The starting design is a 68-residue minibinder set against bacterial uracil-DNA glycosylase, a DNA repair enzyme. Every structure and binding effect here is computed, and none was measured.

Target sequence: MTTPLTWHDVLADEKQQPYFLNTLKTVAEERQSGITIYPPQKDVFNAFRFTELGDVKVVILGQDPYHGPGQAHGLAFSVRPGVAIPPSLLNMYKELEATIPGFTRPTHGYLESWARQGVLLLNTVLTVRAGQAHSHAQSGLGDLYR

Starting binder sequence: QNANGEKVLRVTVLIGGRKDFEEVIYLDSIEVNNKEYYKEVLEVFFAKNREYMDRGYNPTVIVELPPQ

Predicted complex (target, then binder):
């Protein structure tokens, strides 16, 4: 009764669907064959780990992860401290600066604090081949609830 | 902000970092924080993203959920 709903509670059945399982299998096979895939496997589901379902206040939905080395870490738009702010995030900062009184554009692109405050930073496609934007566009969450 | 207690989703779509669309969508579900409520929320933001992708855009979809 006091336990809030979790991602597990709402996605368990969906995670058993063939389209999802086949996506995971294809990505795993590509990694095993030596293809570099971002983000690293340990980070792929960070959006769900950093922001539990019951804590979500805002969803920001991006398309696929950054495809450059060292960029993607499982939170859409986010890069770790010390990594240059990518153009997509810079554009988002510019919109926020223009529309939210008192918003000060950050000098870094690490959005963990947003996720901890209830911003779900989710890509519709969770993985990408290094250097090949949209290379996994036919997989991931894009087919969810079709 | 959804501090009014209404069960609405505020959907904003950005194209190239600029606002293209903004709408308030009233939820069909009458129960708060149940499985069907969250499924409706997920359907709203994936559907809006898919709509823009189908028209050849690369959107950023922002959905603000109502407060608990």
């Amino acid at each position: 009764m006091t336990t809030p709903l979790t991602w597990h509670d709402v996605l368990a059945d969906e995670k058993q669907q063939p389209y999802f399982l086949n996506t995971l299998k294809t990505v795993a096979e590509e990694r095993q064959s030596g293809i570099t895939i971002y983000p690293p496997q340990k980070d792929v589901f960070n959006a769900f780990r950093f922001t539990e379902l019951g804590d979500v206040k805002v969803v920001i939905l991006g398309q696929d992860p950054y495809h450059g080395p060292g960029q993607a870490h499982g939170l859409a738009f986010s890069v770790r401290p010390g990594v240059a702010i990518p153009p997509s995030l810079l554009n988002m900062y510019k919109e926020l600066e223009a529309t939210i009184p008192g918003f000060t554009r950050p000098t870094h692109g690490y959005l963990e604090s947003w996720a901890r405050q209830g911003v779900l930073l989710l890509n519709t496609v969770l993985t990408v081949r290094a250097g090949q934007a949209h290379s996994h566009a036919q997989s991931g969450l894009g087919d969810l609830y079709r | 902000q959804n501090a009014n207690g209404e069960k609405v989703l505020r959907v904003t779509v950005l194209i190239g970092g600029r606002k293209d669309f903004e709408e308030v969508i009233y939820l069909d579900s009458i129960e708060v924080n149940n499985k069907e409520y969250y499924k409706e929320v997920l359907e709203v933001f994936f559907a809006k993203n898919r709509e823009y992708m189908d028209r050849g855009y690369n959107p950023t979809v922002i959905v603000e959920l109502p407060p608990q």

The binder's third strand pairs with a target strand: binder Val61, Val63 and, just beyond the strand, Leu65 form backbone hydrogen bonds with target Leu61, Val59 and Lys57. Alongside, the binder's helix lays Tyr38, Leu42, Phe45 and Phe46 on a largely hydrophobic surface. Each step makes one change to the parent sequence, meaning the best design so far, and is judged against it. Only improvements are carried forward.

Binding is first evaluated for Leu65Pro, which is predicted to hurt it badly. The binder's leucine rests against target Val56 and Lys57 and hydrogen-bonds to the Lys57 backbone. With proline, no reliable bound arrangement emerges. Proline has no amide hydrogen and restricts the backbone, so it may disrupt the end of the strand pairing as well as giving up leucine's packing.

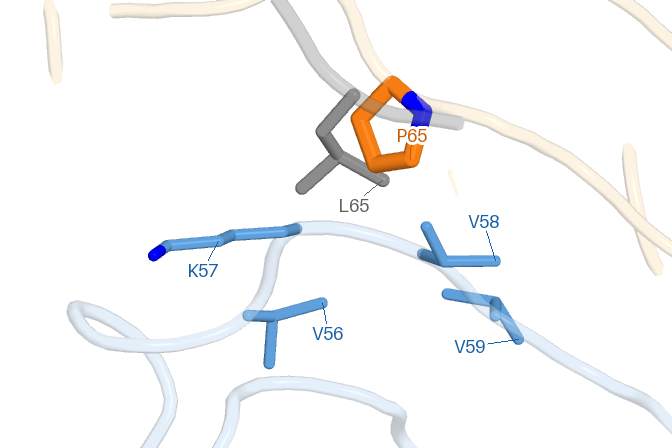
Leu65Pro, with the old side chain in gray, the new one in orange, and target Val56, Lys57, Val58 and Val59 in blue. Here and below, any dashes link polar atoms that lie close in one sampled model; the text counts only contacts that most of the models share.

Introduced into the parent sequence, Tyr38Val produces a loss in predicted binding. From the binder's helix, tyrosine reaches target Leu5 and Leu53. Valine keeps Leu53 but trades Leu5 for Val10, while binder Phe46 exchanges target Leu144 for Tyr145. The small branched side chain probably covers this hydrophobic patch less well than a ring.

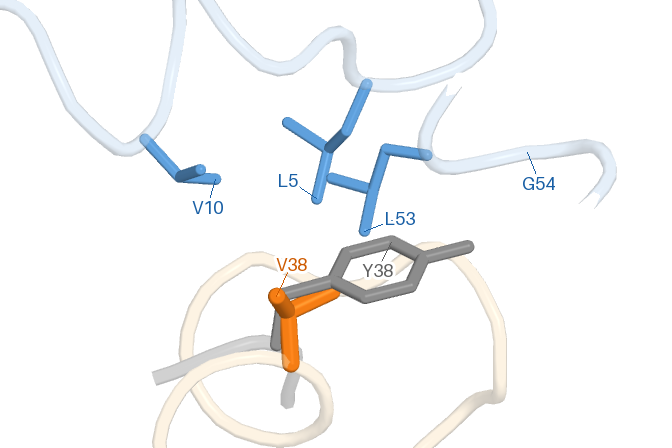
Tyr38Val beside target Leu5, Val10 and Leu53.

What Glu43Arg does, basically, is boost predicted binding, and it joins the parent sequence. The glutamate on the binder's helix lies against target Tyr145, whereas arginine only grazes it. Elsewhere, binder Phe45 picks up target Leu122. Direct contact does not explain the gain, though shedding a negative charge near the target loop carrying Asp143 may help.

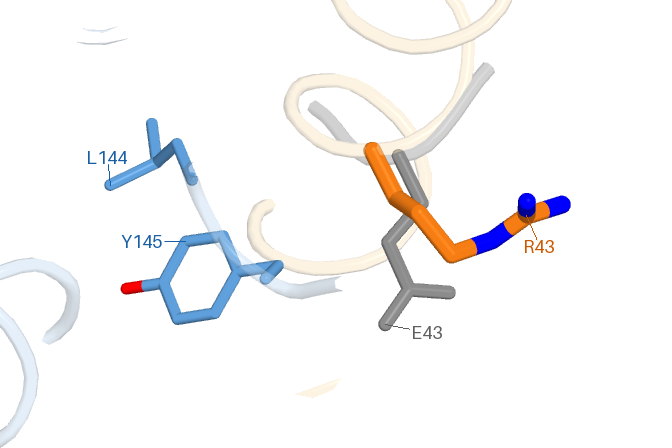
Glu43Arg with target Leu144 and Tyr145.

Engineered into the parent sequence, Ile62Thr loosens modelled binding. Isoleucine on the binder's third strand sits against target Ile60, while threonine merely skims Val58, Val59 and Ile60. Both residues suit a strand, so the likely cost is the loss of hydrophobic contact across the pairing.

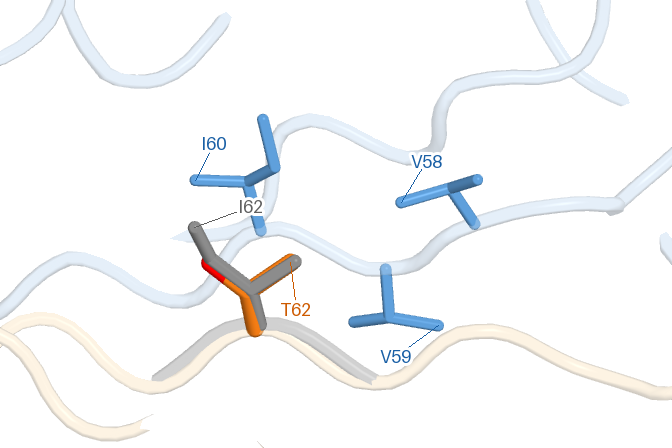
Ile62Thr opposite target Val58, Val59 and Ile60.

Here is the call for Arg50Ser: predicted binding is down. The arginine on the binder's helix hydrogen-bonds to the backbone of target Gly142 and lies along Arg146, despite their like charges. Serine hardly reaches either, although binder Phe46 gains contact with Gly142. Arginine's reach and hydrogen bond appear to outweigh any repulsion.

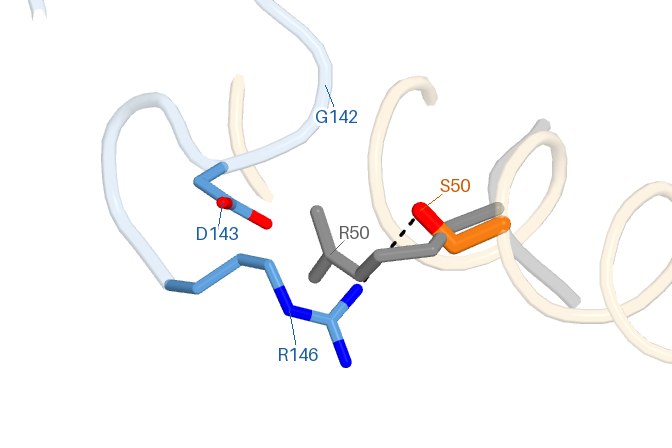
Arg50Ser near target Gly142, Asp143 and Arg146.

Binding is evaluated for Asn34Leu, which hurts it severely in the prediction. The asparagine, in the loop just before the binder's helix, only brushes target Leu5, and the leucine variant cannot be placed on the target with confidence. Small polar residues often cap the start of a helix by accepting a backbone hydrogen bond. Leucine cannot, so the damage may lie within the binder.

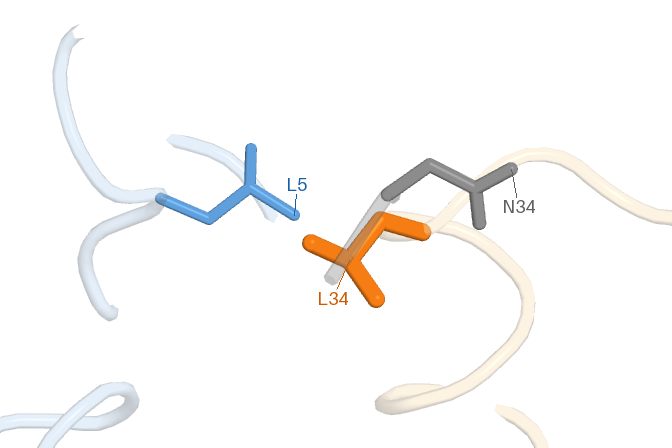
Asn34Leu next to target Leu5.

Placed in the parent sequence, Glu64His produces a loss in computed binding. Glutamate on the binder's third strand has little contact with target Lys57 and Val58, while histidine settles against Val58. The contacts do not explain the loss, a reminder that touching more of the target need not improve a design.

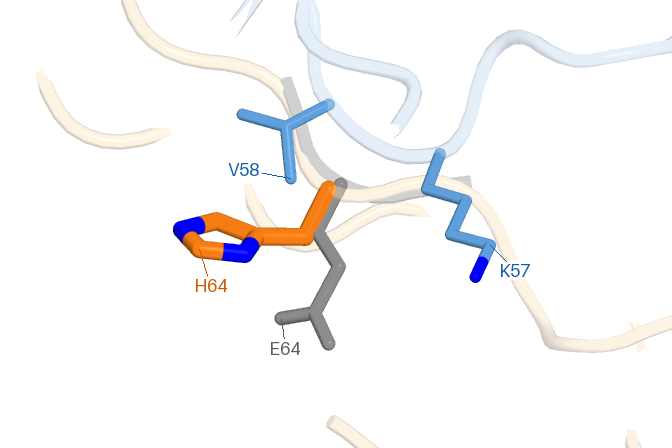
Glu64His beside target Lys57 and Val58.

What Thr60Ile does is reduce expected binding. Both side chains, on the binder's third strand, meet target Phe77, so the contacts offer no clear cause. Threonine's hydroxyl or smaller size may suit this end of the strand better.

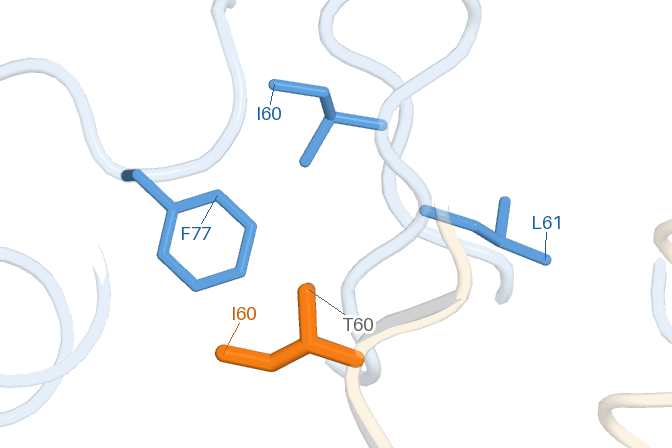
Thr60Ile with target Ile60, Leu61 and Phe77.

Built into the parent sequence, Leu65Lys greatly loosens predicted binding. Where the binder's leucine meets target Val56 and Lys57, lysine yields no dependable complex. Unlike proline, lysine retains an amide hydrogen, so the two results together suggest that the hydrophobic side chain itself matters. A positive charge beside target Lys57 may add to the cost.

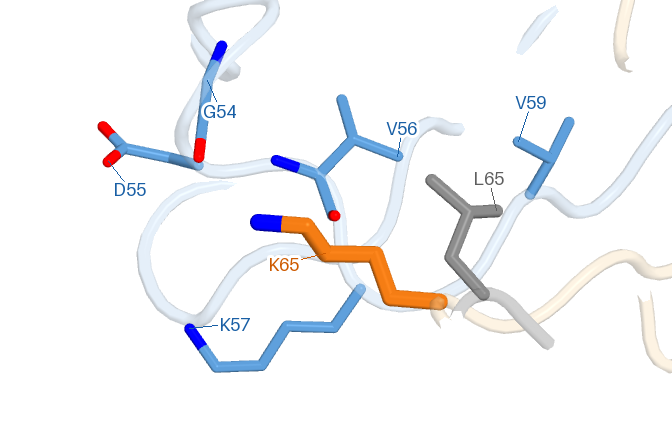
Leu65Lys, laid onto the earlier design's pose, near target Gly54, Asp55, Val56 and Lys57.

The call for Asn34Ser is that predicted binding is up, and serine enters the parent sequence. Like asparagine, it makes only glancing contact with target Leu5, so the interface does not account for the gain. Serine is an excellent helix cap, however, and a capping role in the binder would fit both this result and that of leucine.

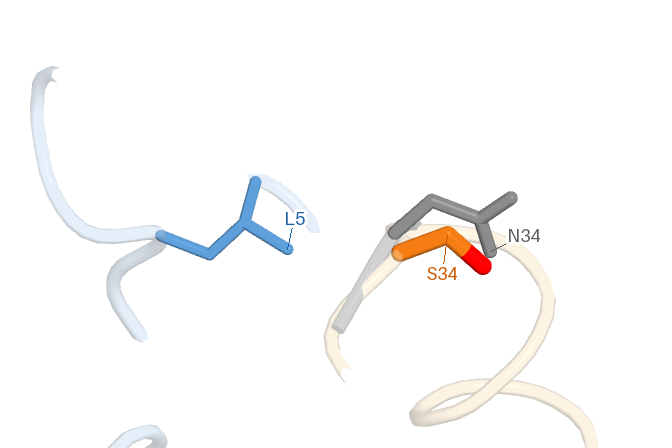
Asn34Ser next to target Leu5.

Binding is evaluated for Arg50Lys, which is computed to hurt it greatly. The binder's arginine contacts target Gly142 and Arg146 and hydrogen-bonds to the Gly142 backbone. Lysine loses that bond and scarcely meets Gly142 and Asp143. Positive charge alone is evidently insufficient: both lysine and serine lack the flat guanidinium group, which can donate several hydrogen bonds and stack on another arginine.

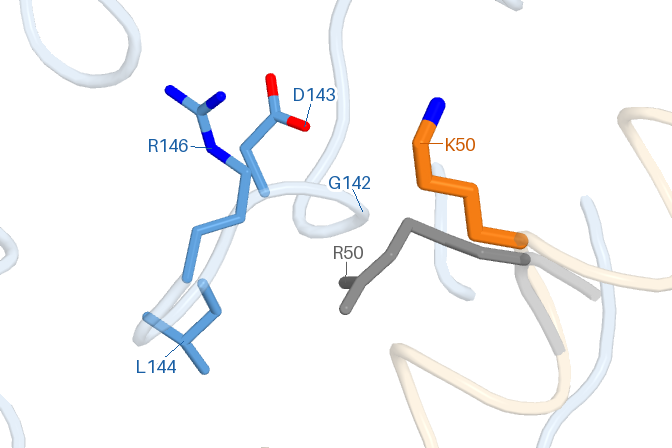
Arg50Lys near target Gly142, Asp143, Leu144 and Arg146.

Introduced into the parent sequence, Gly17Ser produces a large loss in predicted binding. This binder loop glycine sits at the fringe of target Asn91 and Glu95, and the serine variant has no trustworthy placement. Such light contact explains little. The loop may need backbone angles that favor glycine, or there may be no room for a side chain.

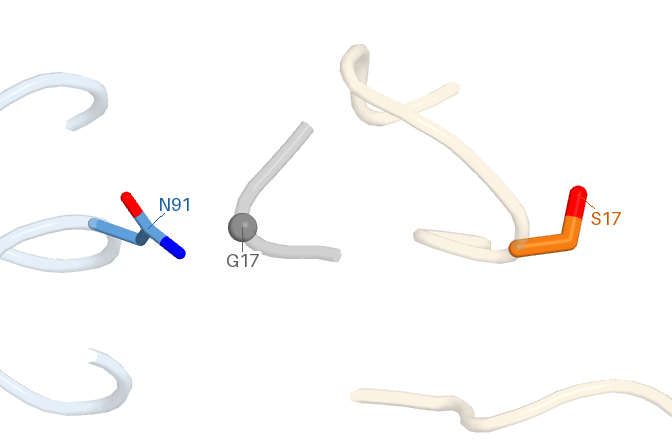
Gly17Ser, laid onto the earlier design's pose, near target Asn91.

What Phe46Tyr does, basically, is cut modelled binding sharply. Phenylalanine on the binder's helix nestles among target Leu61, Thr124, Leu141 and Leu144. Tyrosine keeps the first three but exchanges Leu144 for Gly142 and Tyr145. Binder Lys39 also loses target Tyr145, and binder Leu42 loses target Trp7 and Leu144. A hydroxyl is costly to bury in a greasy pocket, and accommodating it seems to disturb packing along the helix.

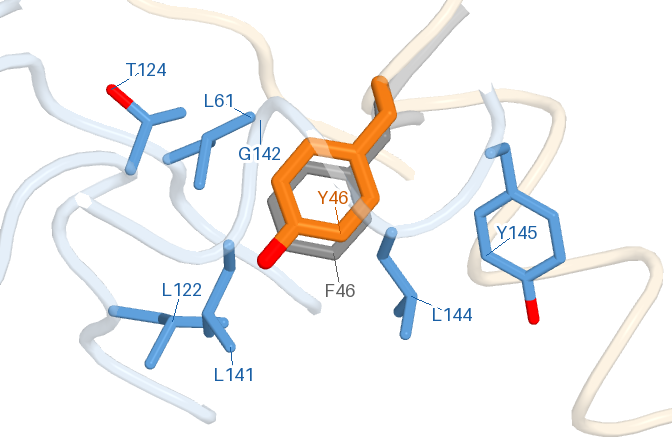
Phe46Tyr among target Leu61, Thr124, Leu141, Gly142, Leu144 and Tyr145.

Engineered into the parent sequence, Phe45Ala greatly tightens predicted binding and is carried forward. The ring on the binder's helix presses on target Val59, Leu61 and Leu122, whereas alanine only just reaches the first two. Binder Phe46 now meets target Leu122, and binder Arg50 gains a hydrogen bond to the target's Leu144 backbone, although binder Lys35 and Met53 lose target Val10 and Gln63, respectively. Plausibly, the bulky ring keeps its neighbors from seating fully.

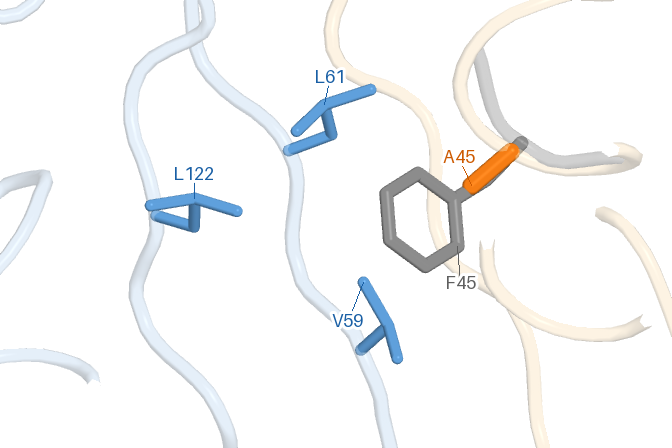
Phe45Ala facing target Val59, Leu61 and Leu122.

Here is the call for Ala45Val: computed binding is about flat, so alanine stays. Valine restores closer contact with target Val59 and Leu61 without a clear benefit. This binder position seems to accept either small side chain, which suggests that the trouble with phenylalanine is its bulk.

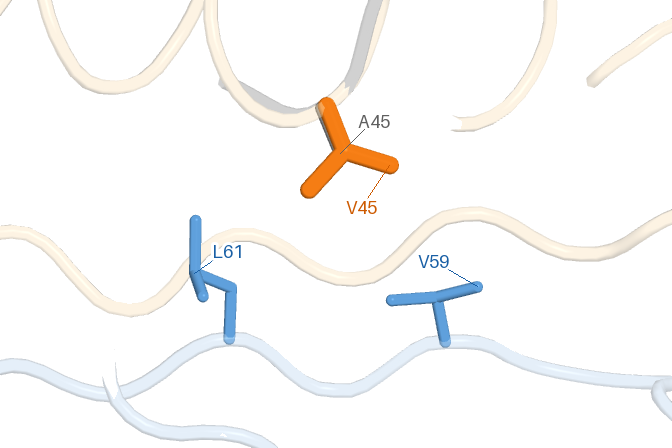
Ala45Val facing target Val59 and Leu61.

Binding is evaluated for Arg43Trp, which is predicted neither to help nor to hurt appreciably. In the current parent sequence, the binder's arginine rests on target Tyr145, and tryptophan does likewise. Both have flat groups suited to an aromatic ring. Their similar showing suggests that the earlier gain owes more to removing glutamate than to adding positive charge.

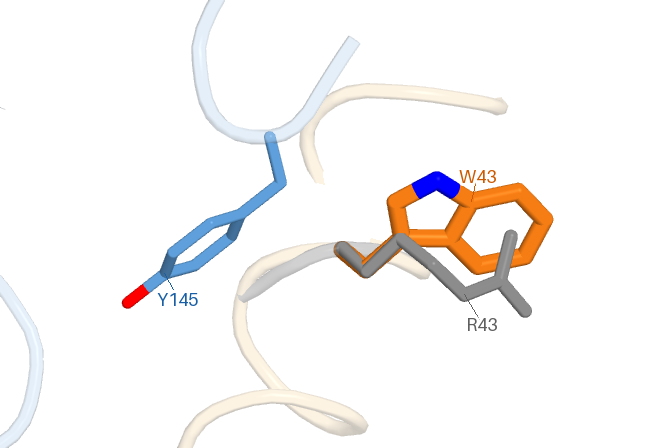
Arg43Trp against target Tyr145.

Introduced into the parent sequence, Glu64Arg produces essentially no net change in modelled binding. Either side chain on the binder's strand only brushes target Lys57. Since reversing the charge matters so little, a salt bridge to that lysine is unlikely to contribute much.

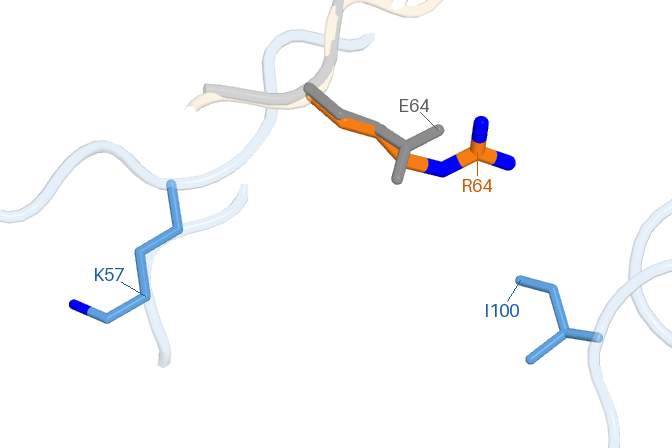
Glu64Arg with target Lys57 and Ile100.

What Glu64Gln does is leave predicted binding about as it was. Glutamine, like the binder's glutamate, makes marginal contact with target Lys57. Negative, positive and neutral side chains thus fare alike here, so histidine's loss, in an earlier parent sequence, probably reflects something other than charge.

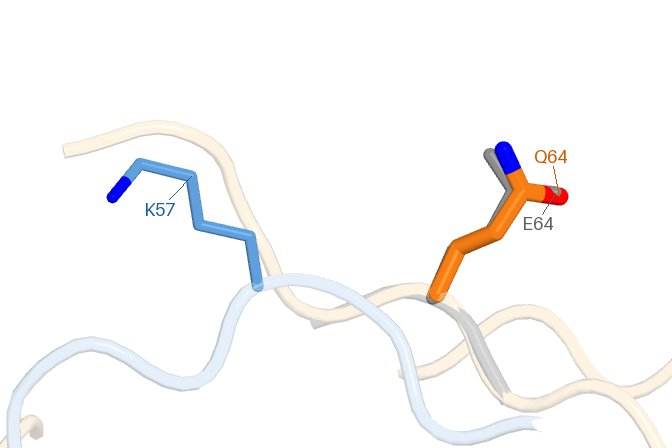
Glu64Gln beside target Lys57.

The best design overall carries Asn34Ser, Glu43Arg and Phe45Ala. It is predicted to bind far better than the start, and its interface is modelled with confidence.

Final binder sequence: QNANGEKVLRVTVLIGGRKDFEEVIYLDSIEVNSKEYYKEVLRVAFAKNREYMDRGYNPTVIVELPPQ

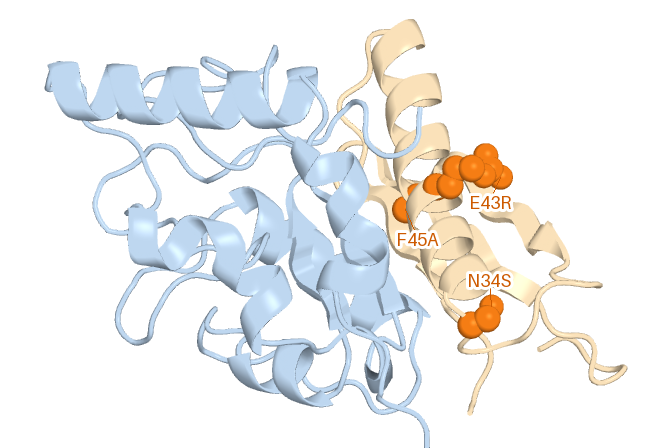
The whole final complex, with the target in pale blue, the binder in pale orange, and the side chains that differ from the start as orange spheres.

Against this target, the predictions favor a binder that pairs a strand with target Lys57 through Leu61 and backs those hydrogen bonds with hydrophobic side chains: binder Ile62 on target Ile60, and binder Leu65 on target Val56 and Lys57. Threonine is preferred to isoleucine at binder position 60, and nearby, binder Asn49 and Pro59 hydrogen-bond to target Gln63.

On the binder's helix, they favor a large ring at 38 for target Leu5 and Leu53, phenylalanine at 46 for the leucine-rich pocket, a small residue beside it at 45, and arginine at 50 to bond with the backbone of target Gly142 and Leu144. Binder position 43 takes arginine or tryptophan, and 64 tolerates glutamate, glutamine or arginine. In the binder's loops, glycine at 17 and serine at 34 fare best despite hardly meeting the target.

The binder choices predicted to cost most are proline or lysine at 65, tyrosine at 46, phenylalanine at 45, lysine at 50, leucine at 34 and serine at 17. Valine at 38, glutamate at 43, serine at 50, threonine at 62 and histidine at 64 are also disfavored.